The target is a DUF86 domain-containing protein from the Bacteroidota/Chlorobiota group.

Target sequence: MLERLFKLETNIGELEKFQQKYQIDDLKNDLQVQWILRYGLFESIQIVIDISCHLAAKYNLGNAQTYSDCISLLKKEKYLSGEISERLLGMIGLRNILIHEYVAVDIGMLFGLLNHLDDFRQFASEIKDVV

Starting minibinder sequence: SVRMTPEVRRIVERLIELKDKYPGLLVNIEYEQRGDGLYVRRLGTLEFNVEDEDDLAEFRRLARELRDLIDAN

Co-folded model of the target and the binder:
Amino acid sequence: MLERLFKLETNIGELEKFQQKYQIDDLKNDLQVQWILRYGLFESIQIVIDISCHLAAKYNLGNAQTYSDCISLLKKEKYLSGEISERLLGMIGLRNILIHEYVAVDIGMLFGLLNHLDDFRQFASEIKDVV
Amino acid sequence: SVRMTPEVRRIVERLIELKDKYPGLLVNIEYEQRGDGLYVRRLGTLEFNVEDEDDLAEFRRLARELRDLIDAN
Repeated sequence: MLERLFKLETNIGELEKFQQKYQIDDLKNDLQVQWILRYGLFESIQIVIDISCHLAAKYNLGNAQTYSDCISLLKKEKYLSGEISERLLGMIGLRNILIHEYVAVDIGMLFGLLNHLDDFRQFASEIKDVV
Repeated sequence: SVRMTPEVRRIVERLIELKDKYPGLLVNIEYEQRGDGLYVRRLGTLEFNVEDEDDLAEFRRLARELRDLIDAN
């Protein structure tokens, strides 16, 4: 599980480099740049889900039938704060849009998420002692 | 979770109005139908680049209020 936390931190670092290198107009004009951003964000969200569901199972916190259940179980048992859990539930919503509604994804929303990479760091900080 | 009372409905409807007004707001509300009515089970939000500070402050306040109602019940 520590390798997944390391991968998450690595991904956050790469997304920060992406933010320094590209502007929103680059995304509008280059589909390959969009693909890089989409996958980087998708993988980072997926790592959070994988860690969350692993922890819910490891500590027998309850029956998780959905990815959102995993976040809610961690919140219920006080492994995650209410504020970070709300934002992570929003990220799961975004992940589902990226998979299922690939035409409907707003480029401004994707690029704007780069300003909230600290949510991933806050997640790692809140669960680091129990992984 | 929290039952969809008139107060909760007002909050939910206003959050949806704000989400529809600003492409920089994401709101995921999970509902649960029970025998005695409709409930709000979960709230997920993200916010990006919302320039209207009054509307953003209202969004944050309503989201926190709904989360607190969900967590208290």

All structures and binding outcomes described here are computational predictions, not experimental measurements.

## Candidate 1: positions 47 and 63

The starting design is the first template. Its replacements are glutamate 47 to aspartate, where the backbone hydrogen-bonds to target His116, and alanine 63 to valine, where the second helix grazes target Glu86. The binder is predicted to hold the target about as firmly, and the template stays. Asp47 keeps the backbone bond, and Val63 rests against Glu86 without evident net benefit.

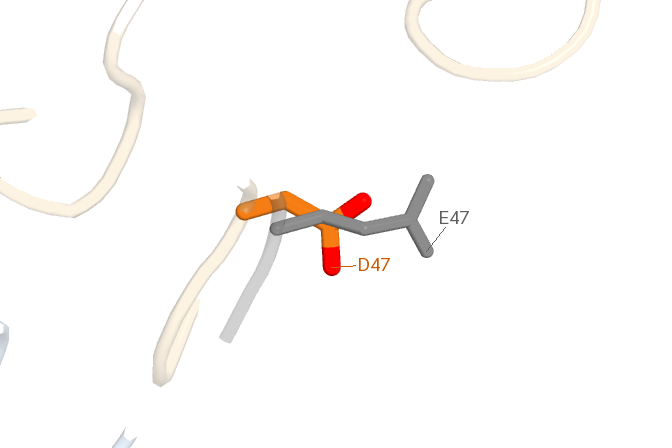
Glutamate 47 to aspartate, with the old side chain gray and the new orange; target residues, blue in other close-ups, are too distant to appear. The close-ups each come from a single predicted structure, whose polar contacts are dashed; the text goes by what most predictions agree on, which may be fewer bonds.

## Candidate 2: positions 26 and 43

Leucine 26 to isoleucine alters a first-strand contact with target Gly90, Leu94 and Met109, while leucine 43 to glutamate alters a second-strand contact with target Glu86. The pair is expected to leave a far weaker binder and is discarded. No reliable bound structure emerges, though repulsion between binder Glu43 and target Glu86 may contribute.

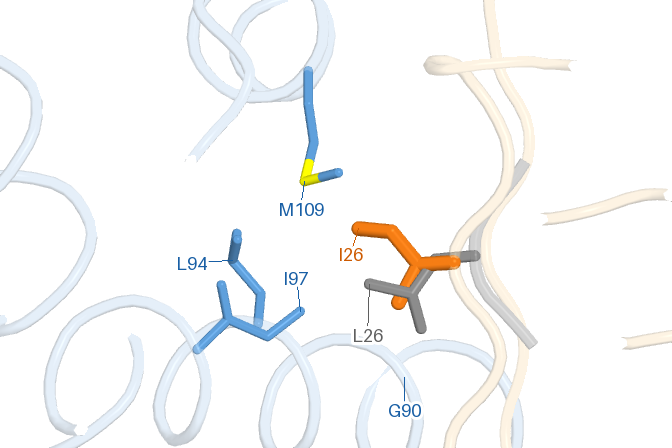
Leucine 26 to isoleucine, beside target Gly90, Leu94, Ile97 and Met109.

## Candidate 3: positions 41 and 71

The replacements are arginine 41 to tryptophan and aspartate 71 to tryptophan; the original residues form salt bridges with target Asp69 and Lys75, respectively. With both in place, modelled binding is weaker than for the template. The binder's placement is uncertain, but uncharged tryptophan can reproduce neither bridge, which could explain the loss.

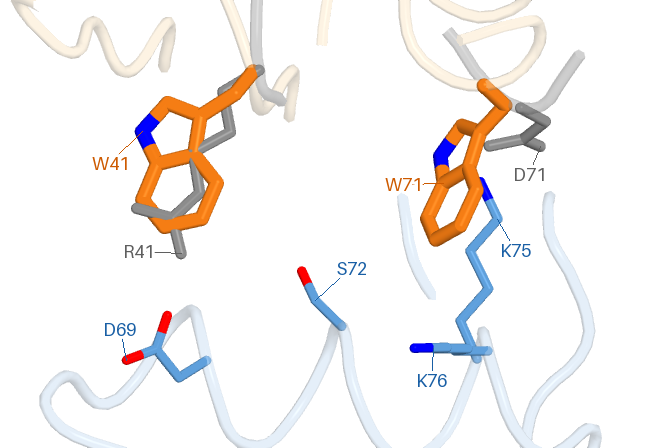
Arginine 41 and aspartate 71 to tryptophan, near target Asp69, Ser72, Lys75 and Lys76.

## Candidate 4: position 26

Leucine 26 to tyrosine enlarges the side chain lying against target Gly90, Leu94 and Met109. Predicted binding parallels that of the template, which is retained. Tyr26 additionally reaches target Gly93 and Ile97 and hydrogen-bonds to the backbone of Gly93 and Leu94. The ring seems to fit, yet its broader contact brings no clear gain.

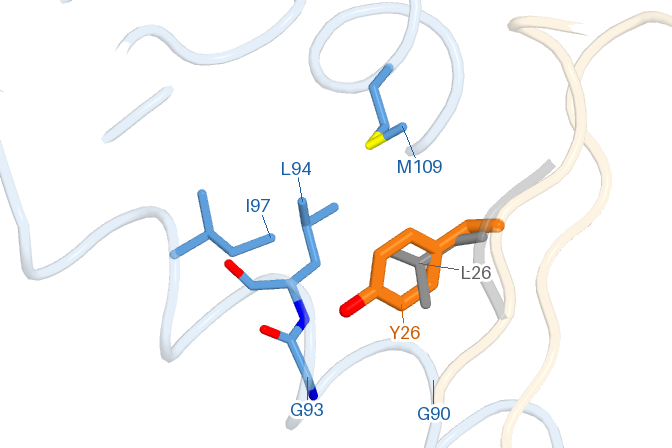
Leucine 26 to tyrosine, beside target Gly90, Gly93, Leu94, Ile97 and Met109.

## Candidate 5: position 43

Leucine 43 to alanine shortens a side chain that leans on target Glu86. The replacement compromises computed affinity and is dropped. The complex cannot be modelled with confidence, but a methyl group plausibly covers too little of the target or gives the binder's strand less support.

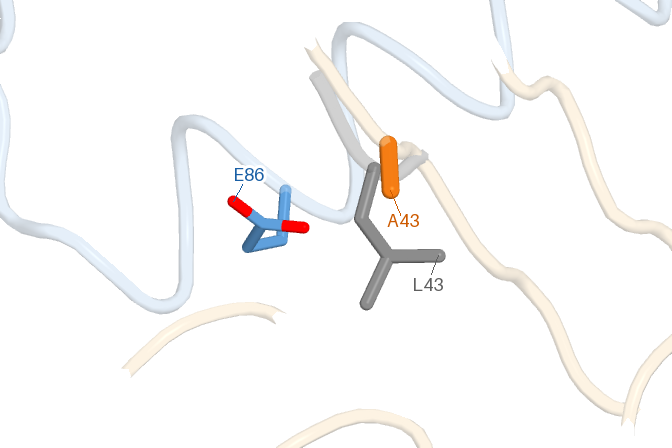
Leucine 43 to alanine, next to target Glu86.

## Candidate 6: positions 46 and 64

Leucine 46 to methionine accompanies arginine 64 to methionine. Binder Leu46 sits against target Arg87, Gly90 and Met91, whereas Arg64 has no lasting target contact. The binder is predicted to hold the target less firmly, so the template stands. Without a dependable structure, the loss cannot be assigned to either replacement.

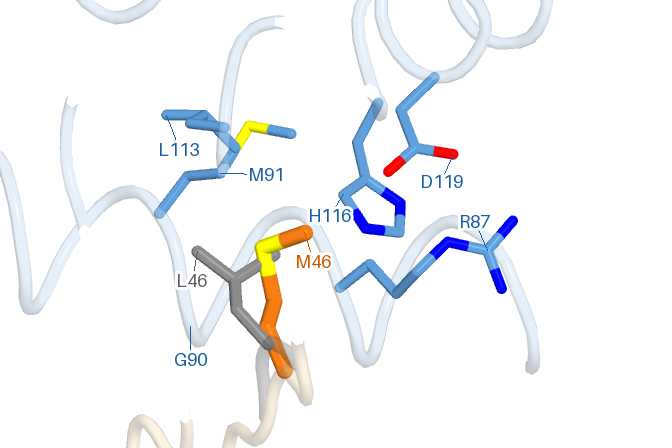
Leucine 46 to methionine, near target Arg87, Gly90, Met91, Leu113 and His116.

## Candidate 7: positions 42 and 71

This candidate combines arginine 42 to lysine with aspartate 71 to asparagine. Binder Arg42 touches target Ser68 and Leu89, pairs with Asp69 and hydrogen-bonds to Ser72; binder Asp71 pairs with target Lys75. The exchange is expected to leave a much weaker binder and is rejected. Its bound arrangement is unresolved. Lysine may not reproduce arginine's hydrogen bonding, and asparagine lacks the charge for a salt bridge.

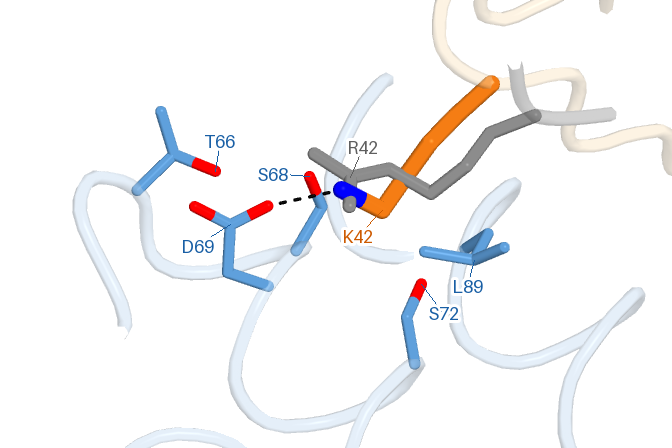
Arginine 42 to lysine, near target Ser68, Asp69, Ser72 and Leu89.

## Candidate 8: position 26

Leucine 26 to proline changes the strand residue facing target Gly90, Leu94 and Met109. With proline in place, predicted binding is far weaker than for the template, and no trustworthy complex results. Proline lacks an amide hydrogen and restricts the backbone, so it probably distorts a strand that accommodates both leucine and tyrosine.

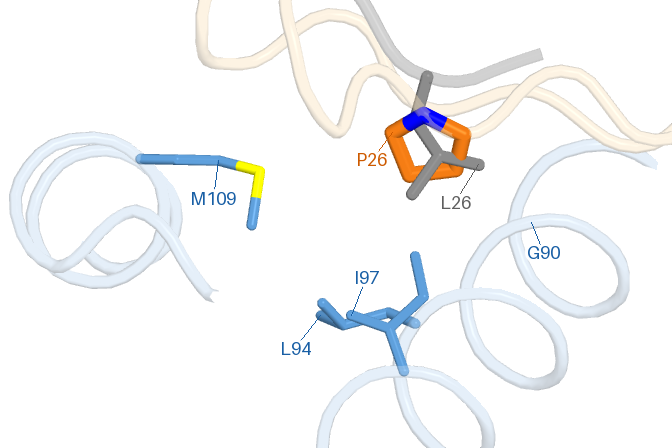
Leucine 26 to proline, beside target Gly90, Leu94, Ile97 and Met109.

## Candidate 9: positions 44 and 67

Glycine 44 to proline is paired with arginine 67 to asparagine. Binder Gly44 brushes target Glu86, Leu89 and Gly90, while Arg67 contacts target Gly82 and Glu83 and forms a salt bridge with Glu86. Computed binding falls far below the template's, with no settled placement. Proline may disrupt the neighbouring backbone bond between binder Thr45 and target Glu86, although its effect is not isolated.

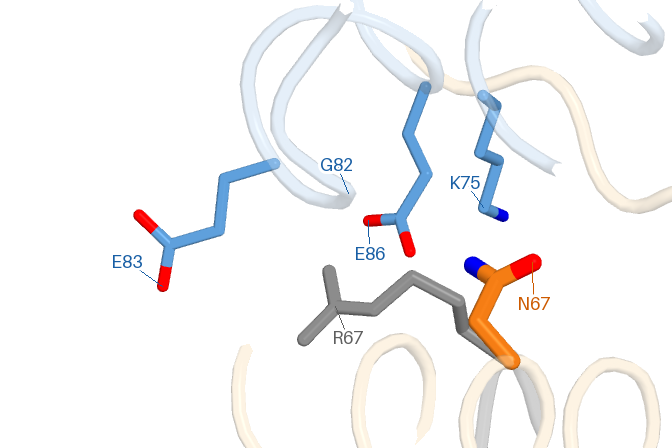
Arginine 67 to asparagine, near target Lys75, Gly82, Glu83 and Glu86.

## Candidate 10: position 42

Arginine 42 to histidine replaces the residue that pairs with target Asp69, hydrogen-bonds to Ser72 and touches Ser68 and Leu89. The replacement greatly boosts predicted affinity, and this candidate becomes the template. His42 lies against target Ser68 and Asp69 and hydrogen-bonds to both Asp69 and Ser72. Binder Asn28 also gains a hydrogen bond to the backbone of target Leu89 and a contact with Gly93. The compact ring may satisfy this polar site while letting the first strand settle closer.

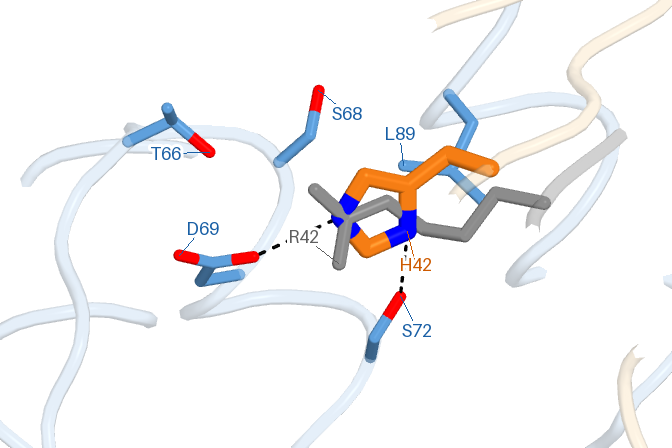
Arginine 42 to histidine, near target Ser68, Asp69, Ser72 and Leu89.

## Candidate 11: positions 25 and 46

Leucine 25 to valine comes with leucine 46 to phenylalanine. Binder Leu25 only skims target Met109, while Leu46 now meets target Arg87, Gly90, Met91 and His116. The binder is modelled as holding the target far less firmly, and neither replacement is kept. Val25 makes no persistent contact and Phe46 adds target Leu113, but the backbone bond from binder Glu47 to His116 disappears. The bulkier ring may displace the end of the strand.

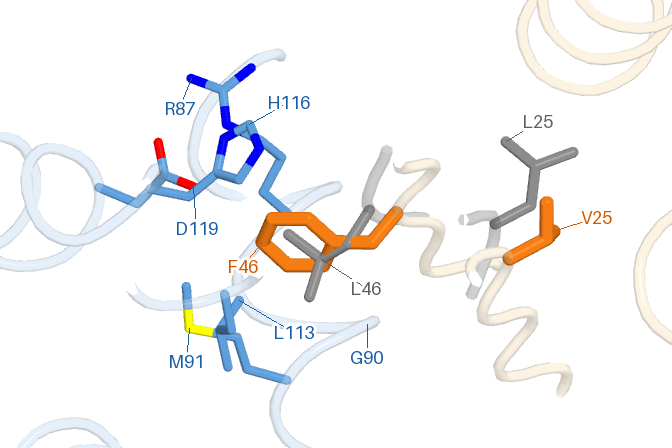
Leucine 46 to phenylalanine and leucine 25 to valine, with target Arg87, Met91, Leu113 and His116.

## Candidate 12: positions 26 and 48

Leucine 26 to tyrosine is combined with phenylalanine 48 to tryptophan. Binder Leu26 touches target Gly90, Leu94 and Met109, and Phe48, in a loop, touches target Met109, Gly112 and His116. The pair is expected to make a stronger binder and enters the template. Tyr26 adds target Gly93 and Ile97, hydrogen-bonding to the Gly93 backbone, while Trp48 covers target Met109, Gly112 and Asn115. Broad rings plausibly suit the shallow surface around these glycines. Tyrosine alone is neutral in candidate 4, so the gain may depend on Trp48 or on the combination, including His42.

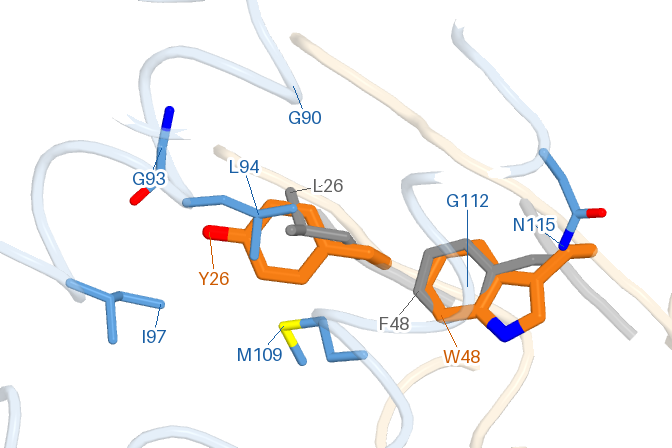
Leucine 26 to tyrosine and phenylalanine 48 to tryptophan, with target Gly93, Ile97, Met109, Gly112 and Asn115.

## Candidate 13: positions 30 and 71

Glutamate 30 to tryptophan changes a first-strand residue hydrogen-bonded to target Ser68, and aspartate 71 to glutamine changes the partner of target Lys75. With both in place, computed binding is far weaker than for the template. The new contacts cannot be established, but losing both carboxylates, or crowding Ser68, could be responsible.

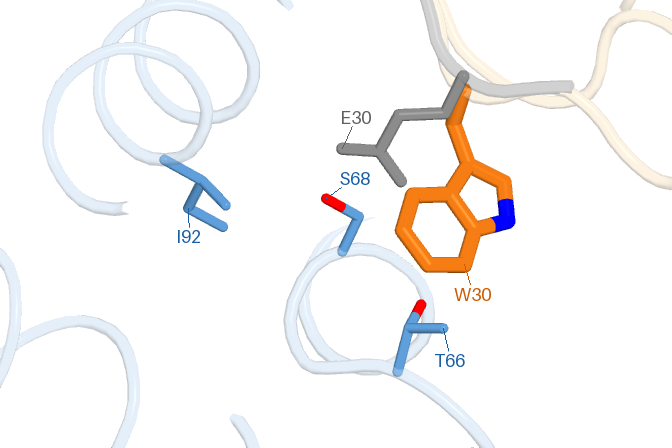
Glutamate 30 to tryptophan, overlaid on the template's pose, near target Thr66, Ser68 and Ile92.

## Candidate 14: positions 46 and 69

Leucine 46 to methionine now accompanies leucine 69 to tyrosine. Binder Leu46 contacts target Arg87, Gly90, Met91, Leu94, Leu113 and His116; binder Leu69, in the second helix, has no stable target contact. The candidate greatly underperforms the template in predicted binding. Met46 loses Arg87 and binder Tyr26 loses target Met109, although binder Trp48 gains a hydrogen bond to the target's Gly108 backbone. These modest shifts hardly explain the decline; Tyr69, still off the interface, might disturb the binder's fold.

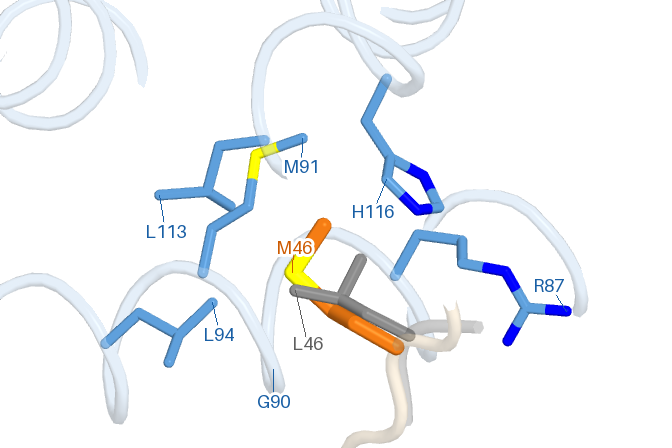
Leucine 46 to methionine, among target Arg87, Gly90, Met91, Leu94, Leu113 and His116.

## Candidate 15: position 47

Glutamate 47 to glycine removes the side chain of the residue whose backbone bonds to target His116. The replacement lowers modelled affinity and is set aside. The hydrogen bond survives, so the contacts do not explain the result. Glycine's flexibility may make the strand less stable.

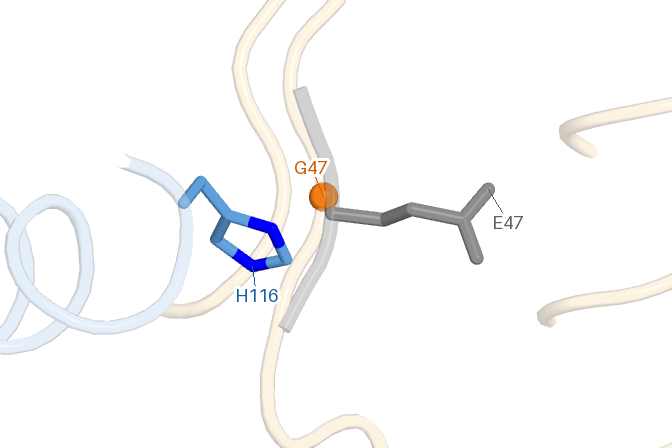
Glutamate 47 to glycine, next to target His116.

## Candidate 16: positions 22 and 67

Tyrosine 22 to asparagine alters a loop residue with no consistent target contact, and arginine 67 to asparagine alters the salt-bridge partner of target Glu86. The binder is predicted to hold the target more firmly, and both replacements are carried forward. Asn22 remains off the interface, Asn67 hydrogen-bonds to Glu86, and binder Trp48 gains contact with target Gly108. The salt bridge thus appears dispensable here, although neither replacement can be credited alone.

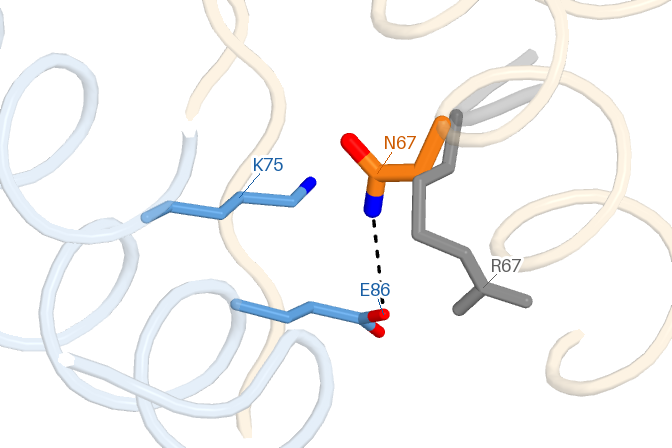
Arginine 67 to asparagine, near target Lys75 and Glu86.

## Candidate 17: position 47

Glutamate 47 to glycine is applied to the new template, where the Glu47 backbone still bonds to target His116. Glycine is expected to leave a far weaker binder and is not adopted. No convincing bound structure emerges. Together with candidate 15, this suggests that the strand needs more rigidity than glycine provides.

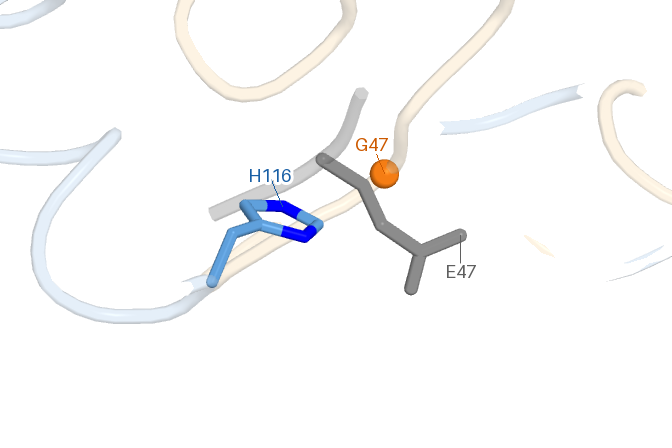
Glutamate 47 to glycine, overlaid on the template's pose, next to target His116.

## Candidate 18: positions 41 and 46

Arginine 41 to lysine is paired with leucine 46 to isoleucine. Binder Arg41 bridges to target Asp69, and Leu46 meets target Arg87, Gly90, Met91, Leu113 and His116. With both in place, predicted binding is weaker than for the template. Lys41 keeps the salt bridge, Ile46 trades His116 for target Leu94, and binder Tyr26 loses target Met109. Branching nearer the backbone may shift the packing, though lysine could also contribute.

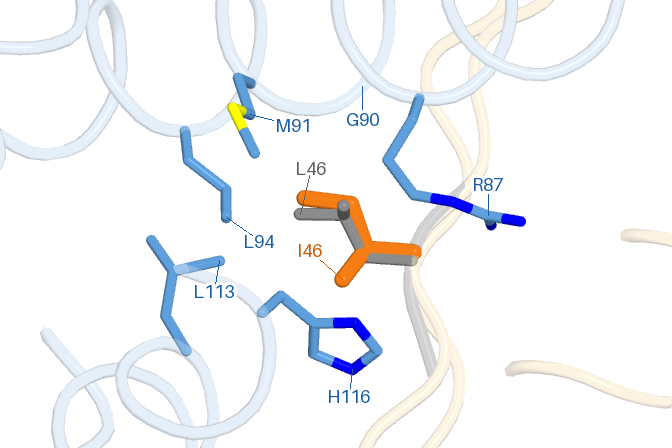
Leucine 46 to isoleucine, among target Arg87, Gly90, Met91, Leu94, Leu113 and His116.

## The design and its interface

Candidate 16 is the best design overall, with a confidently modelled interface and far stronger predicted binding than the start. It carries Asn22, Tyr26, His42, Trp48 and Asn67.

Final sequence: SVRMTPEVRRIVERLIELKDKNPGLYVNIEYEQRGDGLYVRHLGTLEWNVEDEDDLAEFRRLARELNDLIDAN

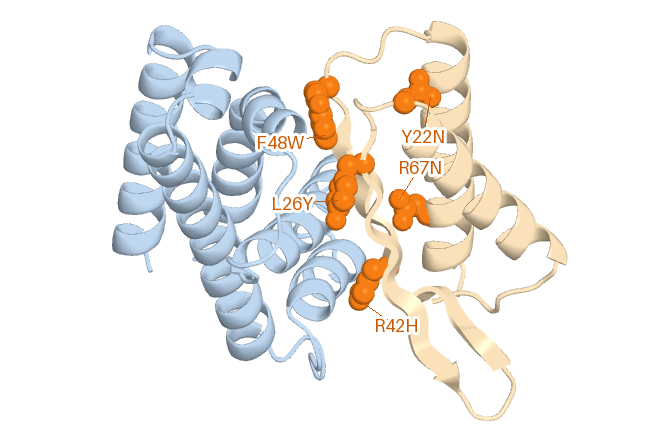
The final complex, with the target pale blue, the binder pale orange and side chains that differ from the start as orange spheres.

The predictions favor a binder that lays two strands against the target's helices. The clearest preference is for histidine at binder position 42, hydrogen-bonding to target Asp69 and Ser72. Binder Tyr26 and Trp48 are favored together, their rings covering the glycine-rich surface around target Met109. Leucine is preferred to alanine at position 43, and leucine appears safest at 46, although its alternatives there all come with a second replacement.

Polar contacts complete the modelled interface: binder Asn28 with the target's Leu89 backbone, Glu30 with target Ser68, Arg41 with target Asp69, Thr45 and Asn67 with target Glu86, and Asp71 with target Lys75. The predictions disfavor proline in the strands, glycine at position 47, whose backbone engages target His116, and, on the evidence of paired replacements only, removing the charges at binder positions 30, 41 and 71.